The target is an HxlR-type helix-turn-helix domain protein from Actinomycetota. Its sequence is: MNEVQRVCSRFHAAIELIGARWTGAILRAVFTGRHRYAQIKAAVPGVSDTMLAQRLRTLEDEGVLERRVLPSTPVQVEYHLTAKGRDLDEAMEAVRAWADKWIPMEGPPDEPAAGHGG

The binder is a nanobody that starts as: DVQLVESGGGLVQPGGSLRLSCAASGRTESIIVMGWFRQAPGKEREFIGAIDWRSGKPYYAVSEKGRFTISRDNSKNTLYLQMNSLRPEDTAVYYCAAVVFEGPDSGGGPRDYWGQGTLVTVSS

A model of the two together, with the target as the first chain:
Amino acid sequence: MNEVQRVCSRFHAAIELIGARWTGAILRAVFTGRHRYAQIKAAVPGVSDTMLAQRLRTLEDEGVLERRVLPSTPVQVEYHLTAKGRDLDEAMEAVRAWADKWIPMEGPPDEPAAGHGG
Amino acid sequence: DVQLVESGGGLVQPGGSLRLSCAASGRTESIIVMGWFRQAPGKEREFIGAIDWRSGKPYYAVSEKGRFTISRDNSKNTLYLQMNSLRPEDTAVYYCAAVVFEGPDSGGGPRDYWGQGTLVTVSS
Repeated sequence: MNEVQRVCSRFHAAIELIGARWTGAILRAVFTGRHRYAQIKAAVPGVSDTMLAQRLRTLEDEGVLERRVLPSTPVQVEYHLTAKGRDLDEAMEAVRAWADKWIPMEGPPDEPAAGHGG
Repeated sequence: DVQLVESGGGLVQPGGSLRLSCAASGRTESIIVMGWFRQAPGKEREFIGAIDWRSGKPYYAVSEKGRFTISRDNSKNTLYLQMNSLRPEDTAVYYCAAVVFEGPDSGGGPRDYWGQGTLVTVSS
């Protein structure tokens, strides 16, 4: 009898989340120390404000990022990895390593994430 | 655009209480944070606290000692500041502020909006 195999629904949901357009790059920017909206946008060339805002909202809703409010004038907002988000670091690093091996590149690679400590 | 209108200021005796309100109108669906600041005569504007508009999580200034409580009514797009045990040094103009994502048609990323302020005077 042929066995019916299915992709695990939890794995599928994870891939749909982190594999959405721009999401991996946004996460990489935050992993490497970009916490303010403008810093994240500058680190992800080509992302529109509409898309960046939408992706940040989705990552917050999924508990991967959290907003933090800084006591300043004017109020400053930062995006930081949650414990759930930090657990993605190893997976995202594996994707980066795979991309370095298999995806052609004309410029220097992204700087390795410093401060993996959590 | 977002417009912010503060209300509830006035004259109060030391030890008294006031509740300030800040009603938001306009493109309120894009508000991500609202907060309270104050400015006493001759001083810089001071952060009191803020609330993440989606989660409802409050944040208070490190110097805040628990006399003030920030809350919201999401259905009315209104931010509140409950001030208890007021002291003369709390005399200031109190400002509401919002951080709003405007979207690409309105200039993109987050922008700050401020109300006109409401005066609180605490004197015996």

The site on the target spans two strands, bearing Arg67, Val69 and Val77, the loop between them from Pro71 to Val75, and helical residues including Tyr37, Thr50, Ala53 and Asp61. Numbering is sequential along each chain and follows no antibody scheme.

Each design mutates the best binder so far, called the reference. Every structure here, like every gain, loss or tie, is a computational estimate and not a measurement.

## Design 1: Tyr59 to Asp

In the binder's CDR2, Tyr59 hydrogen-bonds to the backbone of target Arg67 and rests against target Val69. The Asp variant is predicted to engage the target far less strongly than the reference does. It has no reliable modelled placement, so the reason is an inference: short, charged Asp probably cannot match the reach or surface of the tyrosine.

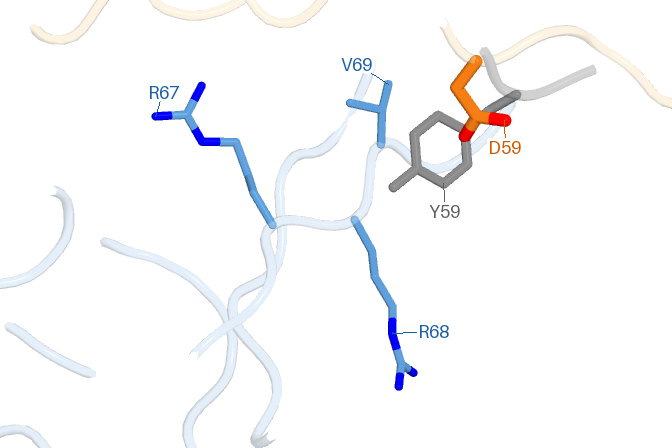
Binder Tyr59 to Asp beside target Arg67, Arg68 and Val69, with the old side chain gray, the new one orange and target residues blue. These views use one predicted model apiece and draw its polar contacts as dashes; a bond that most other predictions lack is treated as absent in the text.

## Design 2: Phe101 to Leu

Phe101, in CDR3, lies against target Tyr37 and Ala53. Of the reference and the Leu variant, the better predicted binder is the variant, which becomes the new reference.

Leu keeps both partners, although binder Val33 and Val99 lose contact with target Val77, and binder Trp114 with target Pro74. A smaller hydrophobic side chain may fit this patch more comfortably, but the contacts alone do not explain the gain.

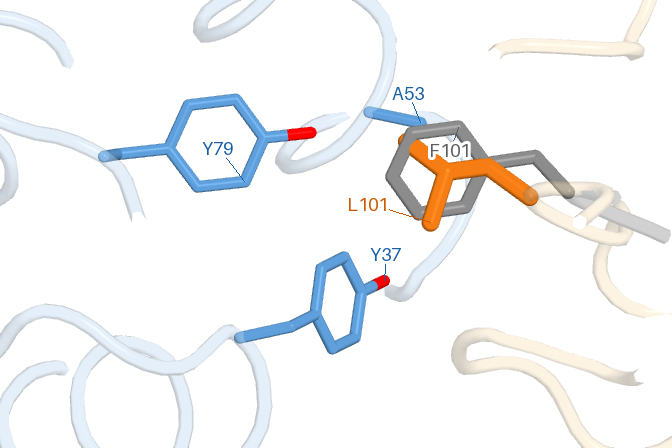
Binder Phe101 to Leu, with target Tyr37, Ala53 and Tyr79.

## Design 3: Val33 to Arg and Pro110 to Met

Val33 in CDR1 touches target Val69, while Pro110 in CDR3 sits against target Tyr37. In the model, the two mutations render the binder far less sticky, with no dependable bound arrangement. A long, charged Arg plausibly disrupts the contact between the valines, though Met may share the blame.

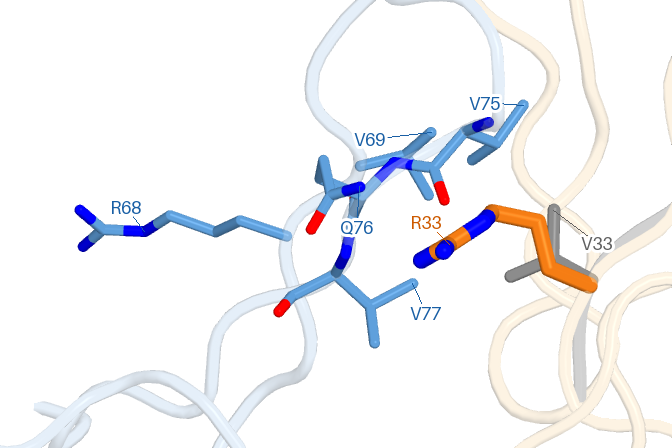
Binder Val33 to Arg, laid onto the reference pose near target Val69, Val75 and Val77.

## Design 4: Tyr59 to Ser and Asp112 to Arg

Binder Tyr59 now contacts target Arg68 as well as Val69 and the Arg67 backbone. Asp112, in CDR3, meets target Pro74. This pair seems to hurt predicted binding, and the new contacts are uncertain. Ser, like Asp before it, removes the ring at position 59, a likely cost that cannot be separated from the charge reversal at 112.

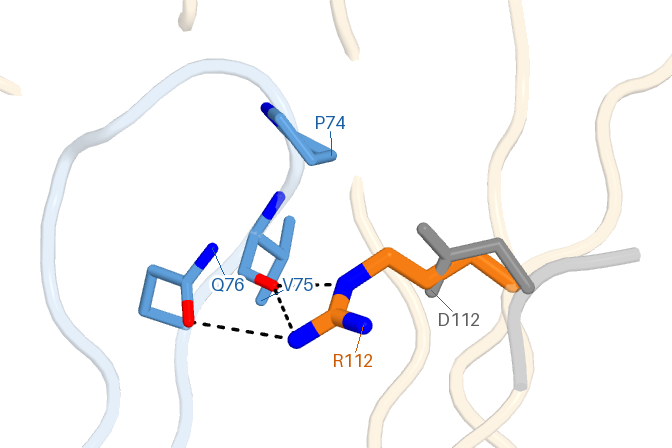
Binder Asp112 to Arg, with target Pro74, Val75 and Gln76.

## Design 5: Gly103 to Ser

Gly103, in CDR3, has no lasting contact with the target. If Ser takes its place, the reference is expected to be roughly matched. Ser finds no steady partner either, which probably explains the tie, and Gly stays.

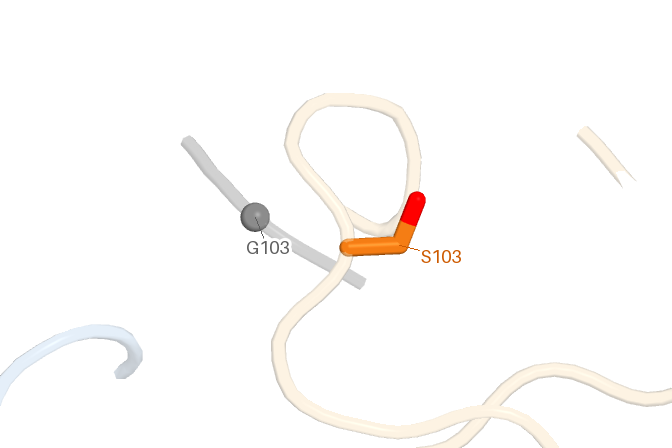
Binder Gly103 to Ser, with the reference laid onto the new pose and no target residue near enough to draw.

## Design 6: Ala50 to Val

Ala50, in CDR2, only grazes target Val69. The Val variant is computed to engage the target much more weakly than the reference does, and it cannot be placed with confidence. A light contact need not mean spare room: a branched side chain may crowd the target or the binder's own neighbouring residues.

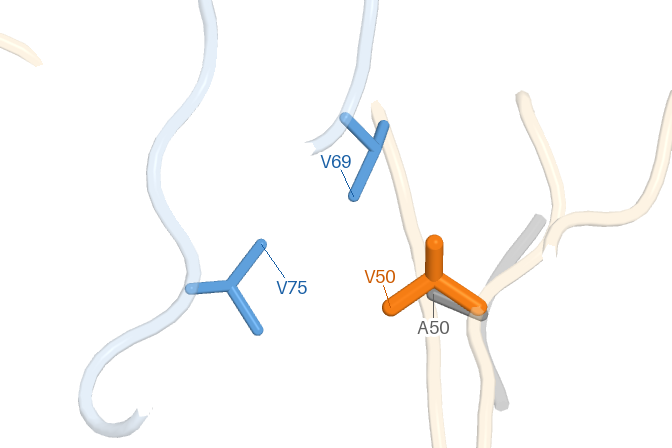
Binder Ala50 to Val, with target Val69 and Val75.

## Design 7: Asp52 to Arg

Asp52, in CDR2, forms a salt bridge with target Arg67 but also sits near the like charge of target Glu60. Between the reference and the Arg variant, the reference is by far the better predicted binder. No trustworthy complex emerges for the variant. Any attraction to target Glu60 seems outweighed by losing the bridge and placing a bulky positive group beside target Arg67.

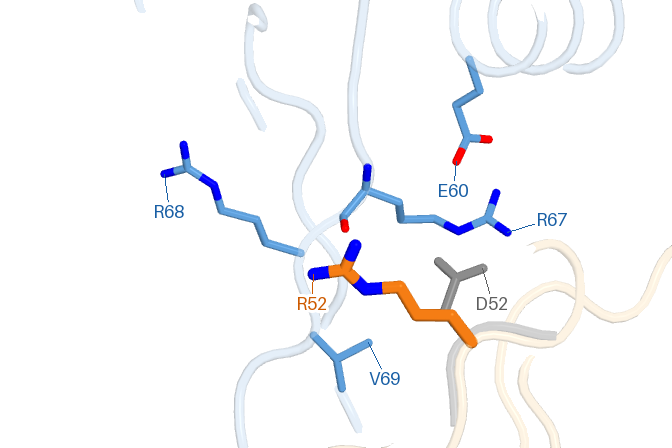
Binder Asp52 to Arg, laid onto the reference pose near target Glu60 and Arg67.

## Design 8: Ala50 to Ile and Asp112 to Tyr

Binder Ala50 brushes target Val69, and binder Asp112 leans on target Pro74. Together, the mutations make the modelled binder much less sticky and leave its position unresolved. Ile fits the crowding suspected with Val at position 50, but the large ring at 112 could also contribute.

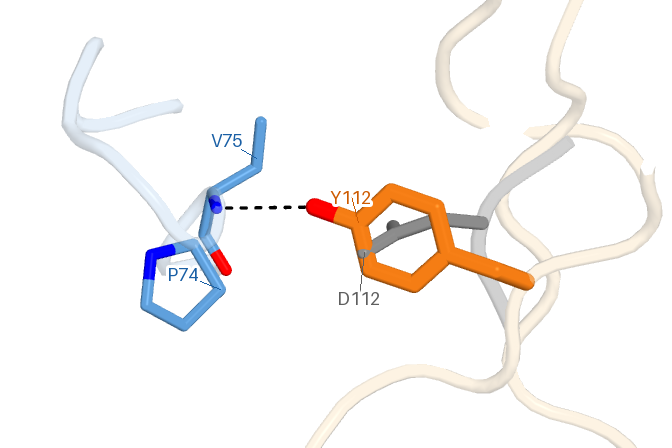
Binder Asp112 to Tyr, with target Pro74 and Val75.

## Design 9: Val33 to Glu

Binder Val33 makes a nonpolar contact with target Val69. Glu appears to hurt predicted binding badly, and yields no clear binding geometry. Both charges have now appeared here in much weaker designs, suggesting that this spot suits a compact hydrophobic residue. Burying a charge against valine costs hydration and offers no partner in return.

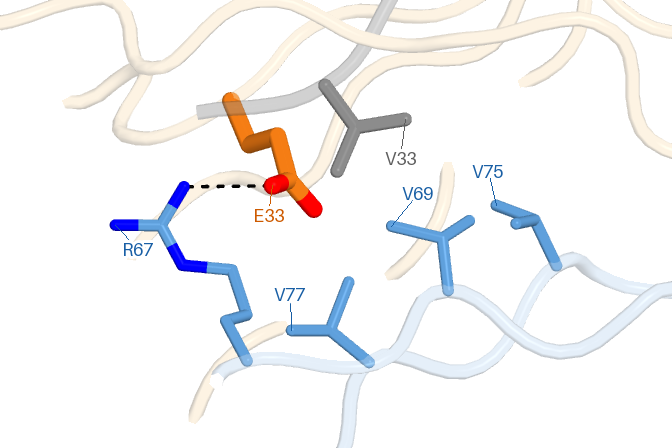
Binder Val33 to Glu, with target Arg67, Val69, Val75 and Val77.

## Design 10: Asp52 to Glu

This mutation keeps the charge that pairs binder Asp52 with target Arg67 and adds one methylene group. If it goes ahead, the reference is expected to remain much the better binder. The variant's contacts cannot be read reliably. With Glu and Arg both faring poorly, the position probably needs Asp's short length, and negative charge alone is not enough.

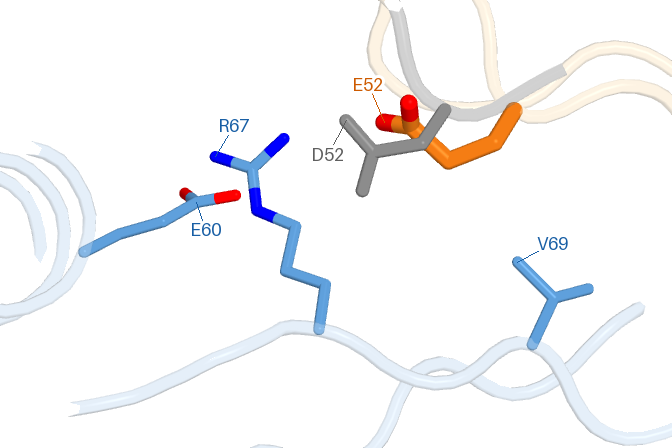
Binder Asp52 to Glu, with target Glu60, Arg67 and Val69.

## Design 11: Pro104 to Ser

Pro104, in CDR3, makes no steady target contact in the reference. The Ser variant is predicted to engage the target more strongly, and Ser104 is carried forward alongside Leu101.

Ser itself only skims target Thr50, but the backbone of binder Gly103 gains a hydrogen bond to that residue, and binder Trp114 regains target Pro74. Removing proline's rigid ring may let the loop settle into a better shape.

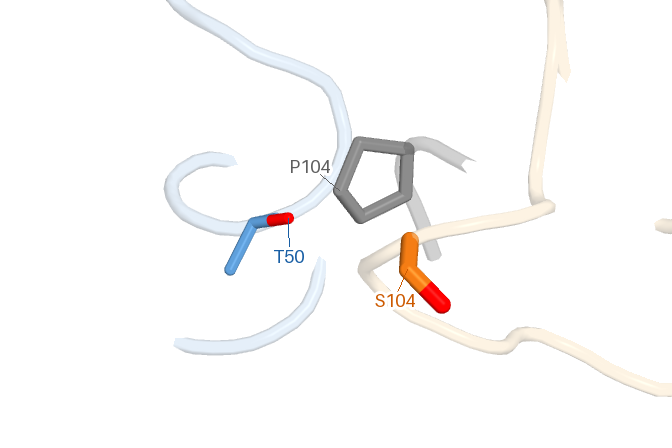
Binder Pro104 to Ser, with target Thr50.

## Design 12: Val99 to Leu and Asp112 to Asn

In CDR3, Val99 rests on target Val75 and Asp112 on target Pro74. Of the reference and this double variant, the better computed binder is the variant, so both mutations join the reference.

Leu99 reaches target Gln76 and Val77 as well as Val75, while Asn112 keeps target Pro74. Binder Val33 gains target Val75 as binder Phe47 loses it, and binder Arg45 loses target Thr73. Leucine's longer reach is a plausible cause, but removing the charge at 112 may matter too, and neither is tested alone.

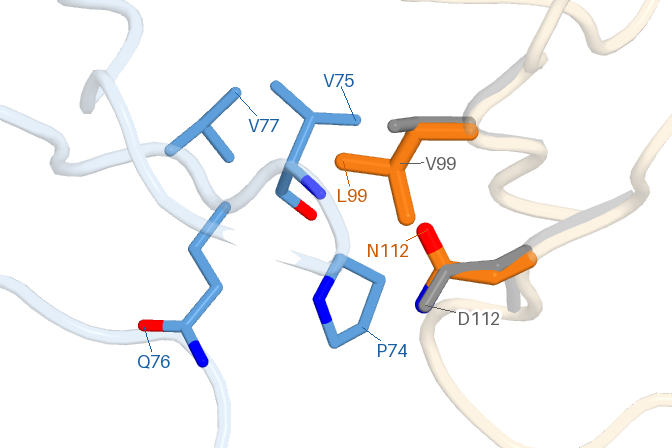
Binder Val99 to Leu and Asp112 to Asn, with target Pro74, Val75, Gln76 and Val77.

## Design 13: Ile32 to Asp and Gly109 to His

Ile32 in CDR1 nestles against target Arg67 and Val77, and Gly109 in CDR3 lightly touches target Tyr37 and Asp49. The mutations are predicted to leave the binder far less sticky.

Asp32 forms a salt bridge with target Arg67 but gives up Ile's packing, and His109 has no steady partner. Binder Tyr59, Leu99 and Leu101 lose target Arg68, Val75 and Ala53, respectively. The bridge apparently cannot repay these losses, whichever mutation causes them.

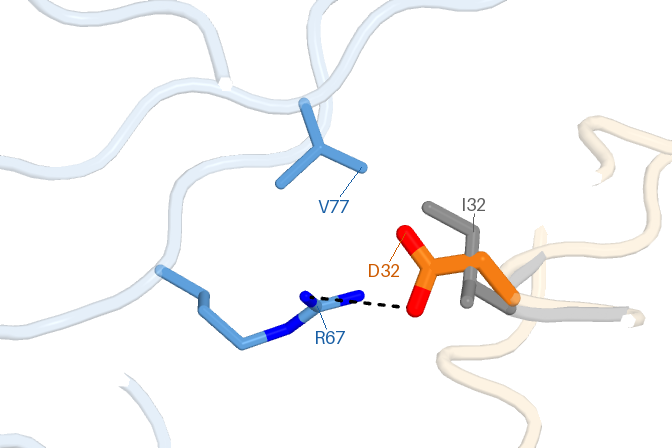
Binder Ile32 to Asp near target Arg67 and Val77, with the reference laid onto the new pose.

## Design 14: Pro110 to Glu

Binder Pro110 lies against target Tyr37. Glu looks about neutral for predicted binding and is not kept. It preserves that contact, perhaps through its methylene groups. Binder Tyr59 loses its hydrogen bond to target Arg67, and binder Leu99 loses target Val75, so the contacts do not fully account for the tie.

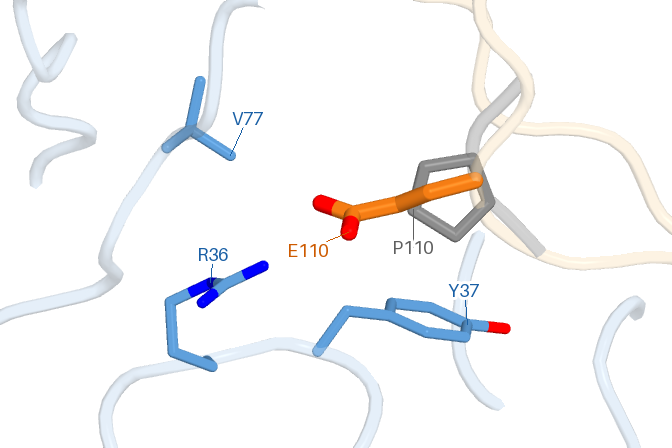
Binder Pro110 to Glu, with target Arg36, Tyr37 and Val77.

## Design 15: Glu102 to Gln

Glu102, in CDR3, just reaches target Ala53. With Gln in its place, the binder is expected to roughly match the reference, which stays unchanged. Gln makes only glancing contact with target Asp49 and Ala53, suggesting that the charge matters little here.

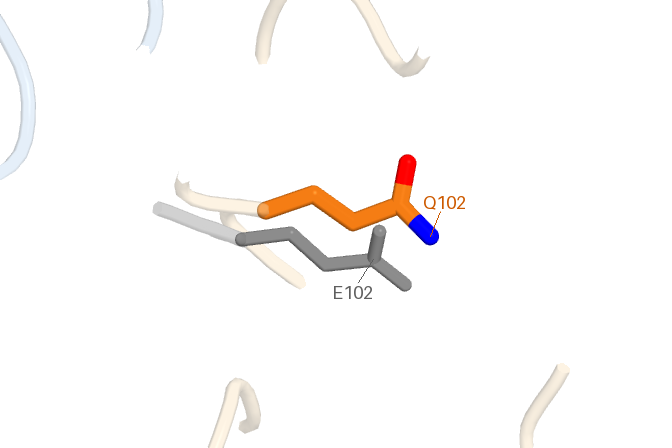
Binder Glu102 to Gln, with no target residue close enough to show.

## Design 16: Asp105 to Glu

Asp105, in CDR3, has no consistent target partner. The Glu variant is modelled to engage the target about as strongly as the reference does, and Asp stays.

Glu finds no steady partner either, the likely reason that a swap so costly at position 52 is tolerated here. Elsewhere, binder Arg54 no longer lies near the like charge of target Arg67, and binder Leu99 loses target Val75.

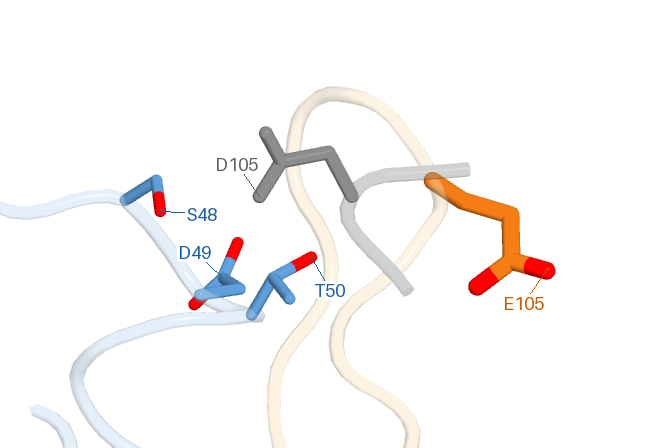
Binder Asp105 to Glu, with target Ser48, Asp49 and Thr50.

## Design 17: Gly108 to Lys and Gly109 to Tyr

Both CDR3 glycines brush target Asp49, and Gly109 also grazes target Tyr37. The pair seems to hurt predicted binding severely.

Lys108 makes only faint contact with target Tyr37 and Asp49, Tyr109 has no stable contact, and binder Leu101 loses target Ala53. That loss also accompanies His109, hinting that the loop needs glycine's small size or flexibility, although Gly109 is never mutated alone.

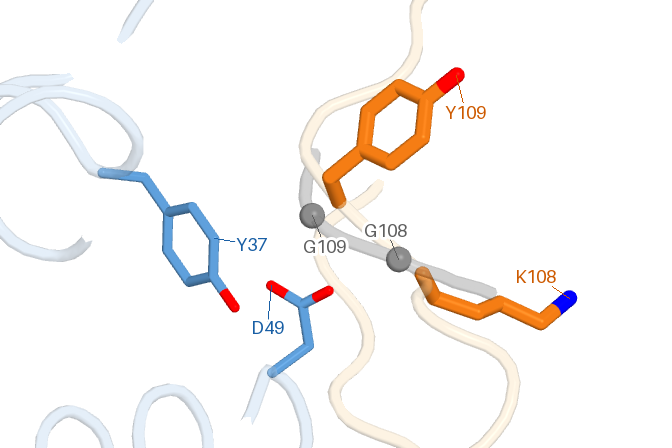
Binder Gly108 to Lys and Gly109 to Tyr, with target Tyr37 and Asp49.

## What the target wants

The best binder overall is design 12, which carries Val99 to Leu, Phe101 to Leu, Pro104 to Ser and Asp112 to Asn. It is predicted to bind far better than the start, with a confidently modelled interface. Its sequence is: DVQLVESGGGLVQPGGSLRLSCAASGRTESIIVMGWFRQAPGKEREFIGAIDWRSGKPYYAVSEKGRFTISRDNSKNTLYLQMNSLRPEDTAVYYCAALVLEGSDSGGGPRNYWGQGTLVTVSS

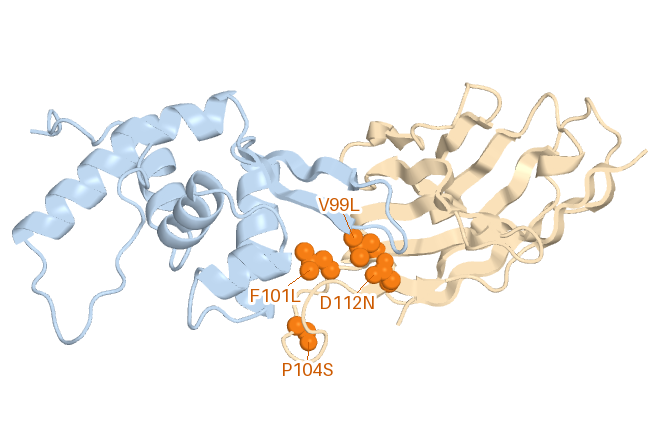
The final complex, with the target pale blue, the binder pale orange and the side chains that differ from the start as orange spheres.

The predictions favor hydrophobic cover over the target's Val69, Val75 and Val77, supplied by binder Ile32, Val33, Tyr59 and Leu99. Framework residues Phe37, Phe47 and Trp114 hold the target loop from Pro71 to Pro74, joined by a modest polar side chain, Asn, at binder position 112. Charge is favored where it has a well-placed partner: short binder Asp52 with target Arg67 and, though untested by mutation, binder Arg54 with target Asp61.

Against the target's helices, the predictions prefer Leu to Phe at binder position 101, beside target Tyr37 and Ala53. They also prefer Ser to Pro at 104, with the neighbouring backbone bonding to target Thr50. The substitutions tried at binder positions 102, 103, 105 and 110 make little difference.

In the binder, the predictions argue against charging Val33, enlarging Ala50, lengthening Asp52 or shrinking Tyr59. Less certainly, since the evidence comes from paired mutations, they also disfavor a charge at position 32 and bulky replacements for Gly108 and Gly109.